# Fitting an antibody to the pollen allergen Phl p 11

The surface this antibody covered on Phl p 11, a pollen allergen from timothy grass (Phleum pratense), spanned a short helix, a few strands and several loops, with charged side chains scattered among hydrophobic ones.

Target sequence: DKGPGFVVTGRVYCDPCRAGFETNVSHNVQGATVAVDCRPFNGGESKLKAEATTDGLGWYKIEIDQDHQEEICEVVLAKSPDTTCSEIEEFRDRARVPLTSNNGIKQQGIRYANPIAFFRKEPLKECGGILQAYDLRDAPETP

Starting antibody Fv: VH: QVQLVQSGAEVKKPGASVKVSCKAFGYTFTSSAMHWVRQAPGQGLEWVGWIIPIIGKTNYAQKFQGRVTMTRDTSISTAYMELSRLRSDDTAVYYCARGPNGDLLLTIWGQGTMVTVSS VL: DIQMTQSPSSVSASVGDRVTIACRASESDIYELNWYQQRPGKAPQLLIYAIFRLKSGVPSRFSGSGSGTDFTLTINSLQPEDFATYYCQQGDSLPVTFGGGTKLEIK

Modelled complex:
């Protein structure tokens, strides 16, 4: 088969509470633009390899045509069509994806990247109550 | 622009308490965690703890458990760190620093508050 | 607690030099390894996060690398403003911990 070396897939959601994870008020973002950027392990500039948009359930698929064994590759948020949830936070705008021969290089392989999110600038007013139900990176409550 | 502005220097005697403030500008205060980090003269950085302003939950380094209290007032976008039963080895510059809720990353730092503990 | 060990504790270098600073974690599989720059008399500033990602506005002469327990900060072609103390920091687990720092001095 003459298909691409990898298919990168993942999901994009809106994190309206800026929690850093999905909550019951999050939603999938259709039509968001993402890109795959790769950079050499030993330093150097990142290069755009591909772009895609998310489907109705917030999933994207990107075909990558070659092995990037000497590179660190990431899926990066570019643009949200949802004006109420379009903030990109520099420090949480991407997910690493391994595009190496160690992961099935001889055949078309699927590589899953962690979900990434756009944010609301202002958390929803109900977010305080919602986040009380989650343990936001707390230490264990008891010793 | 995003900025954290801390209260001024403090001189305290052993056994006293100190409360340092950190006022946030240029971002939604409840959108991020606030960390506190100290640096003794000539020494490295030591994490004291953090508070999640939207819910008020805290986590303190074990060394400070029982002596530190972190609070915030969301109406004035201000975080506080109170350290009690001060000792001479608490002499340090105390920094507040902003970080995303989901990460332990300190993205923007205040100017620091020198706390001197001497008899 | 994850302990972070930096080396060297200090290094002397000239403008234009390439400098490498090492950071080692006491536990493996560190993914959130960050680097901070602290100029004399100033607060630390974030330089690199998540091992290799430059904070916006940081010059491209800075780079980060490493995996597992061993990480490096590299500065290509040193500039006068780069003479400072550098700290690594792990963000994978609480409590947040820092390396002991590396002071970069002008030769």
């Amino acid at each position: 088969d003459k298909g691409p070396g990898f298919v990168v897939t993942g999901r994009v959601y809106c994190d309206p509470c800026r929690a850093g994870f999905e909550t019951n008020v999050s939603h999938n973002v259709q039509g968001a633009t993402v890109a795959v950027d790769c950079r050499p392990f030993n330093g150097g500039e990142s290069k755009l390899k591909a772009e895609a948009t998310t489907d109705g359930l917030g999933w994207y698929k990107i075909e990558i045509d070659q092995d990037h064994q000497e590179e660190i590759c990431e899926v990066v948020l570019a643009k949200s069509p949802d004006t109420t949830c379009s903030e990109i936070e520099e420090f949480r705008d991407r997910a690493r994806v391994p595009l190496t021969s160690n992961n099935g290089i001889k055949q078309q392989g699927i590589r899953y990247a962690n979900p990434i999110a756009f944010f609301r600038k202002e958390p929803l007013k109900e977010c305080g109550g919602i986040l009380q139900a989650y343990d936001l990176r707390d230490a264990p409550e008891t010793p | 622009q995003v900025q954290l502005v801390q209260s001024g220097a403090e001189v305290k005697k052993p056994g006293a308490s100190v409360k340092v403030s950190c006022k946030a500008f240029g971002y939604t205060f409840t959108s991020s965690a606030m960390h506190w980090v100290r640096q003794a003269p000539g020494q490295g950085l030591e994490w004291v703890g953090w508070i999640i302003p939207i819910i008020g939950k805290t986590n303190y380094a074990q060394k400070f458990q029982g002596r530190v209290t972190m609070t915030r007032d969301t109406s004035i976008s201000t975080a506080y760190m109170e350290l009690s039963r001060l000792r001479s080895d608490d002499t340090a510059v105390y920094y507040c620093a902003r970080g995303p809720n989901g990460d332990l990353l300190l993205t923007i730092w205040g100017q620091g508050t020198m706390v001197t503990v001497s008899s | 607690d994850i302990q972070m060990t930096q080396s060297p504790s200090s290094v002397s270098a000239s403008v234009g030099d390439r400098v490498t600073i090492a950071c080692r974690a006491s536990e493996s599989d560190i993914y959130e390894l960050n680097w901070y720059q602290q100029r004399p008399g100033k607060a630390p500033q974030l330089l690199i996060y998540a091992i290799f990602r430059l904070k916006s506005g940081v010059p491209s002469r800075f780079s980060g690398s490493g995996s597992g327990t061993d990480f490096t900060l590299t500065i290509n072609s040193l500039q006068p403003e780069d003479f400072a103390t550098y700290y690594c920091q792990q963000g994978d687990s609480l409590p947040v911990t820092f390396g002991g720092g590396t002071k970069l001095e002008i030769k």

All structures and changes in binding described here were computed, not measured. Numbering runs sequentially along each chain. Antibody residues are labelled heavy or light, and unlabelled residues belong to the target. Each round mutated the best design so far, called the reference.

1. Heavy D103→S / light L94→I changed residues that only grazed the target, the first at F91 and R92, the second at R137. This form was predicted to grip about as tightly as the starting design, which remained the reference. Light I94 and heavy W50 settled against D138 while heavy T28 lost E122, possibly an even trade.

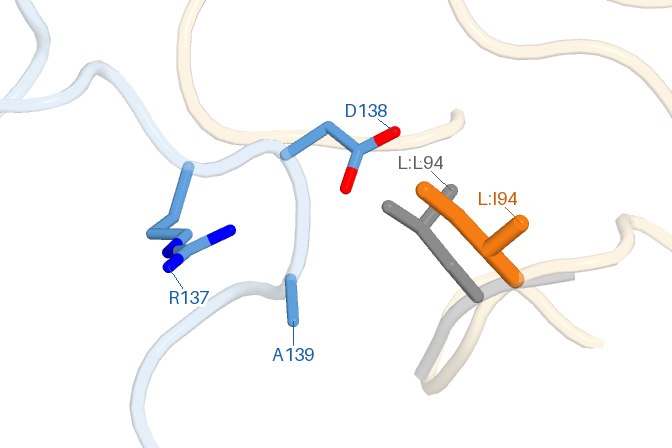
Light L94→I near R137, D138 and A139, with the old side chain gray, the new one orange and target residues blue. These views use one predicted model apiece and draw its polar contacts as dashes; the description keeps to bonds found in a majority of the models.

2. Heavy W50→Q / heavy K57→R replaced residues that brushed L136 and D135, respectively. Predicted association was on par with the reference, and neither was kept. The arginine formed a salt bridge with D135 and hydrogen-bonded to Q132, but such bonds may barely repay the cost of displacing water.

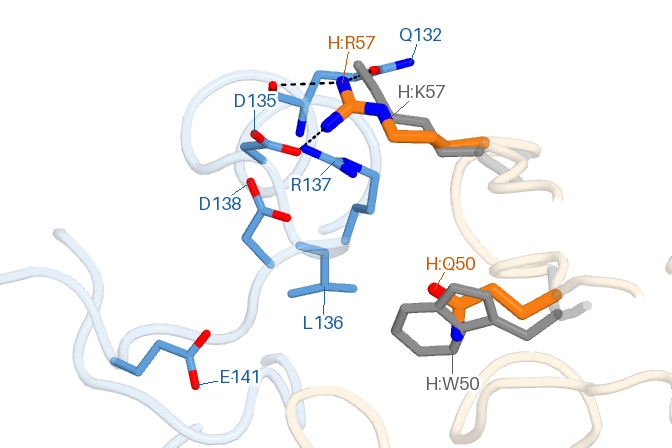
Heavy W50→Q / heavy K57→R beside Q132, D135, L136 and R137.

3. Heavy K57→R / light S56→K paired the same mutation near D135 with one at a serine hydrogen-bonded to E90. In the model, the pair left binding no better or worse and was set aside. The arginine again bridged to D135, while light K56 held E90 through its backbone only.

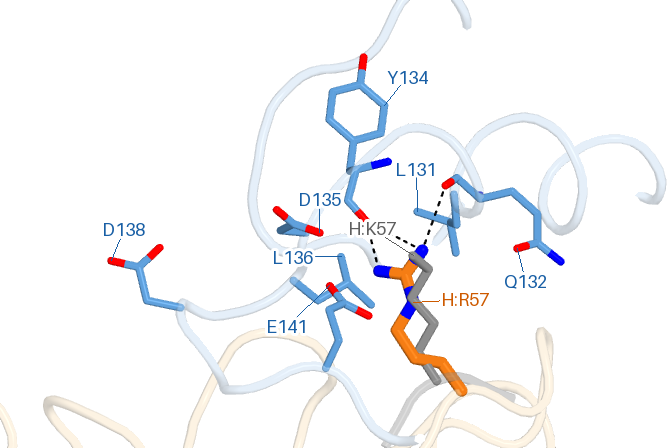
Heavy K57→R near Q132, Y134 and D135.

4. Heavy G102→D / heavy D103→S altered a glycine that skimmed A19 and R137 and the aspartate near F91 and R92. The mutations left predicted binding essentially as it was and were not kept. Heavy D102 formed a salt bridge with R92 but approached the negative E141, so attraction and repulsion may have cancelled.

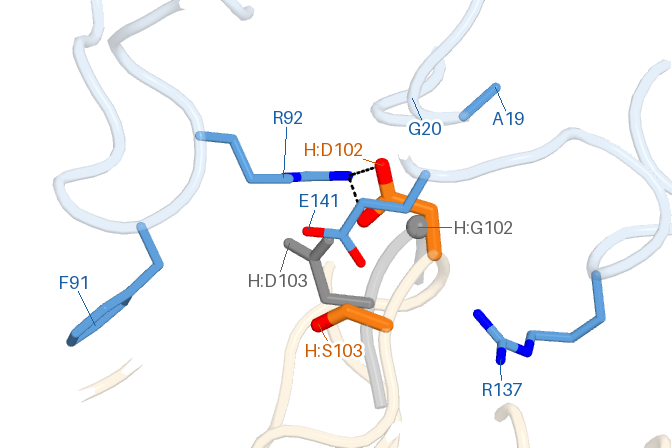
Heavy G102→D / heavy D103→S among G20, R92, R137 and E141.

5. Heavy K57→H changed only the lysine that brushed D135. The variant's computed grip was far looser than before, so lysine stayed. No reliable bound structure emerged. Since arginine had been tolerated, this acidic neighborhood may prefer a long, positive side chain to a shorter, mostly neutral one.

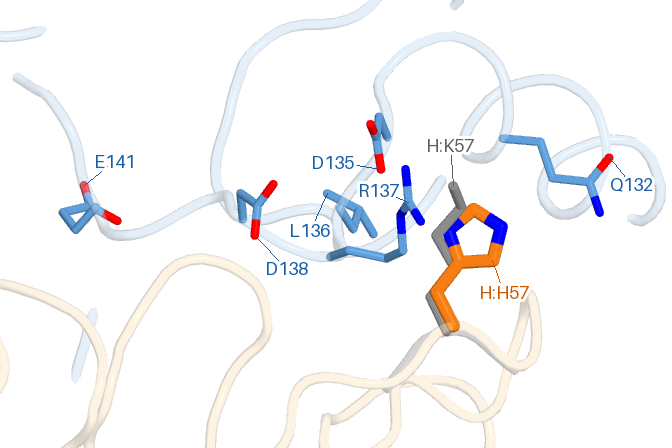
Heavy K57→H near D135, D138 and E141.

6. Heavy P100→V / heavy N101→S replaced a proline resting on E89 and R92 and an asparagine hydrogen-bonded to the R18 backbone. This form was predicted to grip less tightly and was dropped. The valine met F91 and R92, the serine bonded to A19 and R92, and the antibody shifted. Proline's rigidity may have helped position the loop.

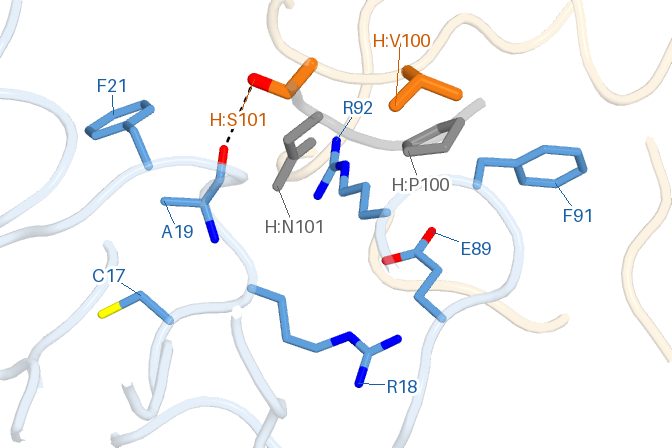
Heavy P100→V / heavy N101→S beside R18, A19, E89, F91 and R92.

7. Heavy I54→Q / light R53→E changed an isoleucine nestled against P123, C127, G128 and L131, and an arginine salt-bridged to E74. Predicted association was strongly disfavored relative to the reference, which stood. The antibody could not be placed reliably. A polar group on a hydrophobic patch and a negative charge facing E74 were both plausible causes.

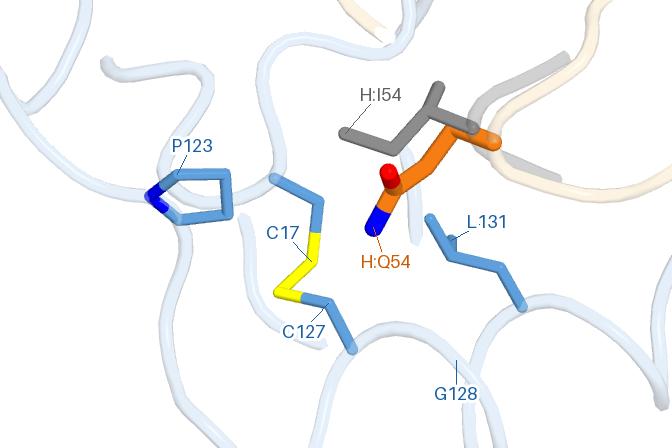
Heavy I54→Q near P123, C127, G128 and L131, with the old binder laid onto the new pose.

8. Heavy P100→W / light F52→N exchanged the proline on E89 and R92 and a phenylalanine lying against I72 and E74. In the model, the pair left the antibody much worse at binding and was discarded. The tryptophan additionally reached R18 and F119, while the asparagine traded the ring's packing for a hydrogen bond to R96. That lost packing, or crowding by tryptophan, may have been responsible.

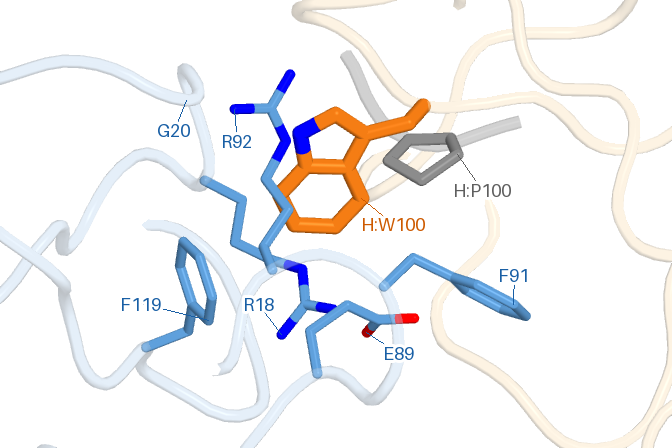
Heavy P100→W among R18, E89, R92 and F119.

9. Heavy K57→N / heavy N101→S revisited the lysine near D135 and the asparagine bonded to R18. Together they greatly weakened predicted binding and were rejected. There was no trustworthy structure to inspect, but the result fitted a preference for positive charge at heavy 57, and the serine may have contributed.

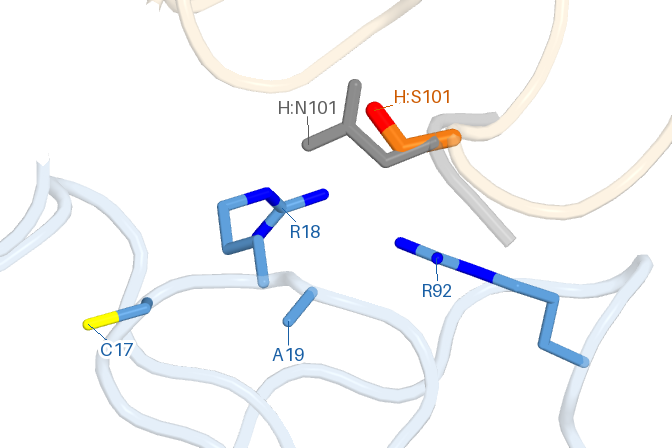
Heavy N101→S near C17, R18, A19 and R92.

10. Heavy T28→I / heavy G102→L replaced a threonine hydrogen-bonded to E122 and the glycine near A19 and R137. The variant's predicted grip was tighter than before, and it became the reference. The isoleucine lay along K121 and E122, the leucine reached A19 and L136, and heavy R98 gained a salt bridge to E89. Added hydrophobic contact probably helped, though neither mutation was tested alone.

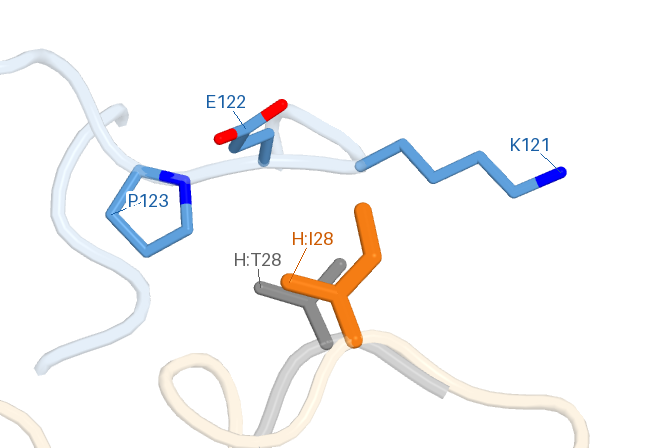
Heavy T28→I beside K121, E122 and P123.

11. Light R53→Y / light K55→L changed the arginine paired with E74 and a lysine resting on F91. This form was predicted to grip far less tightly and was dropped. The tyrosine still touched E74 and R94, and the leucine F91, but the salt bridge was gone. Losing positive charge likely cost more than packing could repay.

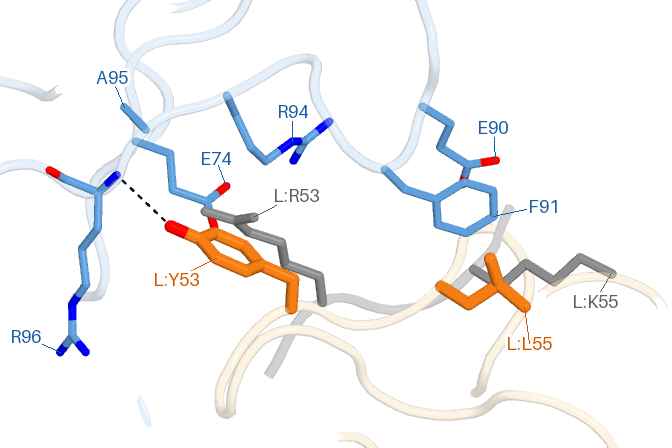
Light R53→Y / light K55→L near E74, F91, R94 and R96.

12. Heavy D103→S / heavy T107→A shortened an aspartate, by then salt-bridged to R92, and a threonine touching F91. Predicted association was slightly favored over the reference, and both were carried forward. The serine made no lasting contact, the alanine kept F91, and heavy N101 settled against R92. These contacts did not clearly explain the small gain.

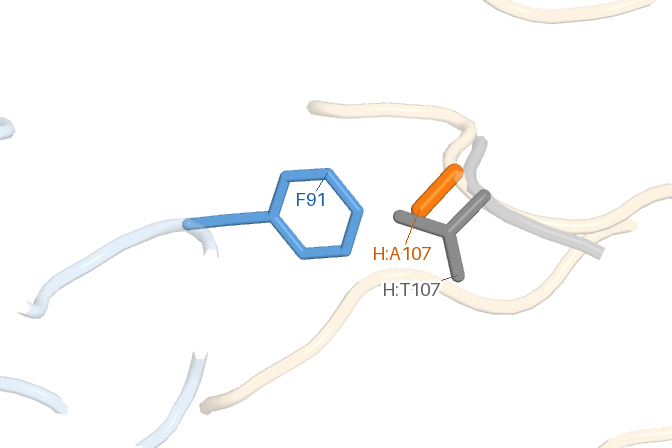
Heavy T107→A beside F91.

13. Heavy I55→T / light R53→W replaced an isoleucine on G128 and Q132 and the arginine paired with E74. In the model, the pair left the antibody worse at binding, so the reference stood. The threonine met L131 and Q132, and the tryptophan spread over R39, I72, E74 and R94. Again, the missing salt bridge was a likely factor.

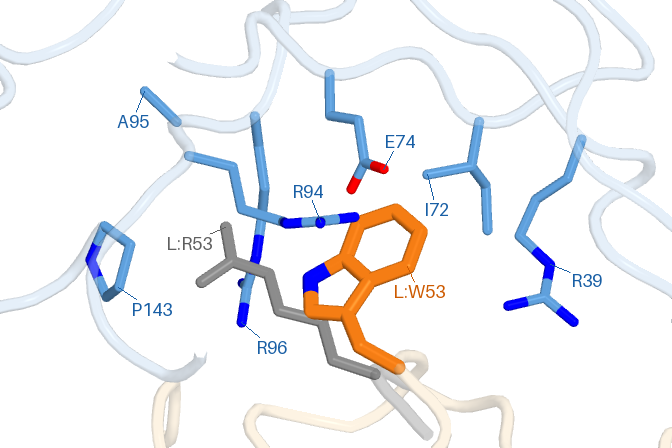
Light R53→W among R39, I72, E74 and R94.

14. Heavy L104→Q changed a leucine that leaned on A139. The mutation strengthened predicted binding and gave a new reference. The glutamine hydrogen-bonded to the R137 backbone, light D92 paired backbone to backbone with A139, and heavy W50 met L136. The amide probably helped anchor this target loop in a way leucine could not.

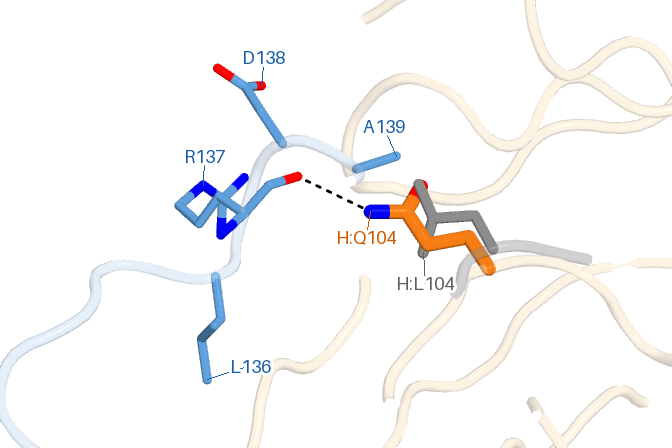
Heavy L104→Q beside L136, R137, D138 and A139.

15. Light G91→F put a ring where glycine had scarcely reached A139. The variant's computed grip was far looser than before, so glycine stayed. The ring pressed against A139, but heavy R98 lost its bridge to E89 and heavy N101 its bond to the R18 backbone. The extra bulk may have displaced the neighboring heavy loop.

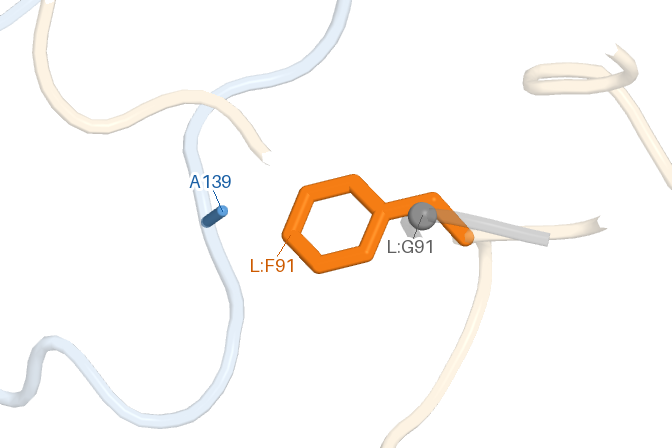
Light G91→F next to A139.

16. Heavy T30→F / light K55→R enlarged a threonine that grazed P123 and the lysine on F91. This form was predicted to grip less tightly and was not kept. The arginine retained F91, while the phenylalanine covered R18, K121 and P123. Heavy S31 lost its own packing there, suggesting that the ring competed with its neighbor.

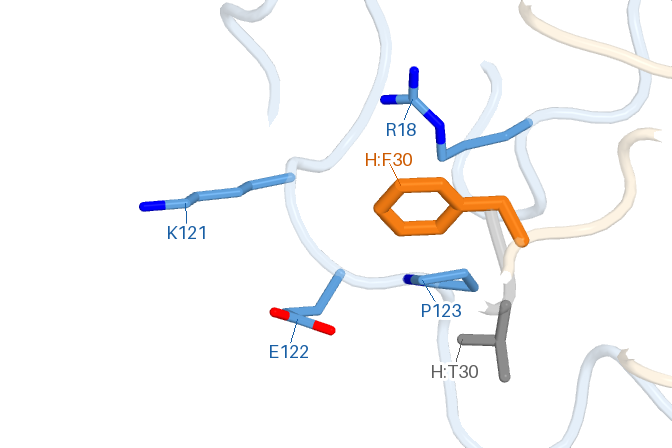
Heavy T30→F near R18, K121, E122 and P123.

17. Heavy I55→V / heavy Q104→I changed the isoleucine on G128, L131 and Q132 and the glutamine bonded to R137. Predicted association was strongly disfavored relative to the reference, and both were discarded. The valine fell short of L131, and heavy I104 could not supply the hydrogen bond. Either loss could have mattered, and round 14 supported a role for the second.

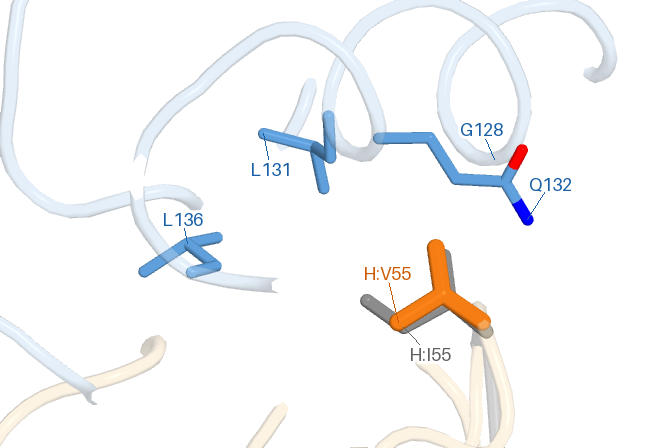
Heavy I55→V beside G128, L131, Q132 and L136.

18. Heavy N59→W / heavy Q104→H replaced an asparagine just within reach of R137 and the glutamine bonded to its backbone. In the model, binding appeared no better or worse, so the reference stood. Both rings lay against R137, and the histidine hydrogen-bonded to the L136 backbone, perhaps standing in for glutamine.

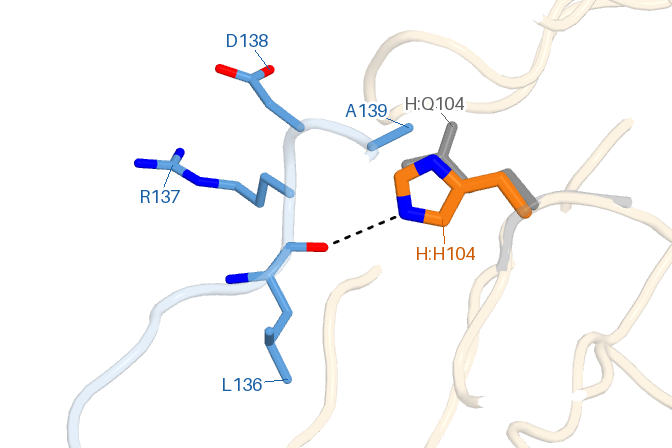
Heavy Q104→H near L136, R137, D138 and A139.

The best design came from round 14 and was predicted to bind far better than the start, with a confidently modelled interface. It carried heavy T28→I / G102→L / D103→S / L104→Q / T107→A and an unchanged light chain.

Final sequence: VH: QVQLVQSGAEVKKPGASVKVSCKAFGYIFTSSAMHWVRQAPGQGLEWVGWIIPIIGKTNYAQKFQGRVTMTRDTSISTAYMELSRLRSDDTAVYYCARGPNLSQLLAIWGQGTMVTVSS VL: DIQMTQSPSSVSASVGDRVTIACRASESDIYELNWYQQRPGKAPQLLIYAIFRLKSGVPSRFSGSGSGTDFTLTINSLQPEDFATYYCQQGDSLPVTFGGGTKLEIK

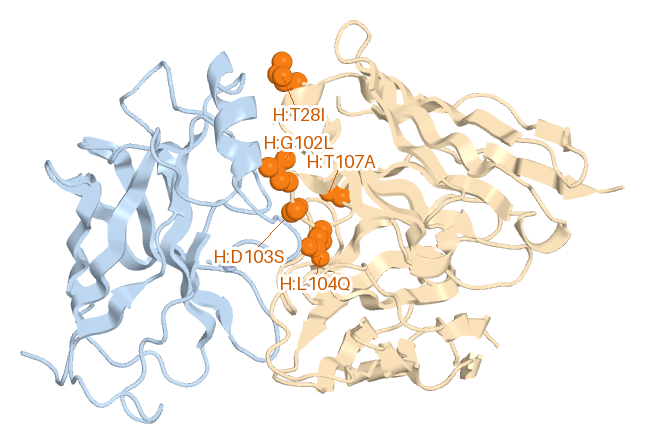
The final complex, with the target pale blue, the binder pale orange and side chains that differ from the start as orange spheres.

The predictions favored hydrophobic side chains on and around the target's helix: isoleucines at heavy 54 and 55, leucine at heavy 102 against A19 and L131, and isoleucine at heavy 28 along K121 and E122. Elsewhere, light F52 covered I72, and F91 sat among heavy P100, L105 and A107 and light L46, Y49 and K55. Most mutations came in pairs, so individual contributions remained inferences.

Among polar positions, the predictions favored arginine at light 53 facing E74, lysine or arginine at heavy 57 near D135, and a hydrogen-bonding side chain at heavy 104 to reach the backbone around R137. They argued against removing those positive charges, adding bulk at light 91, or replacing heavy P100 and N101. Large aromatic substitutions often added contacts, but no variant carrying one improved predicted binding.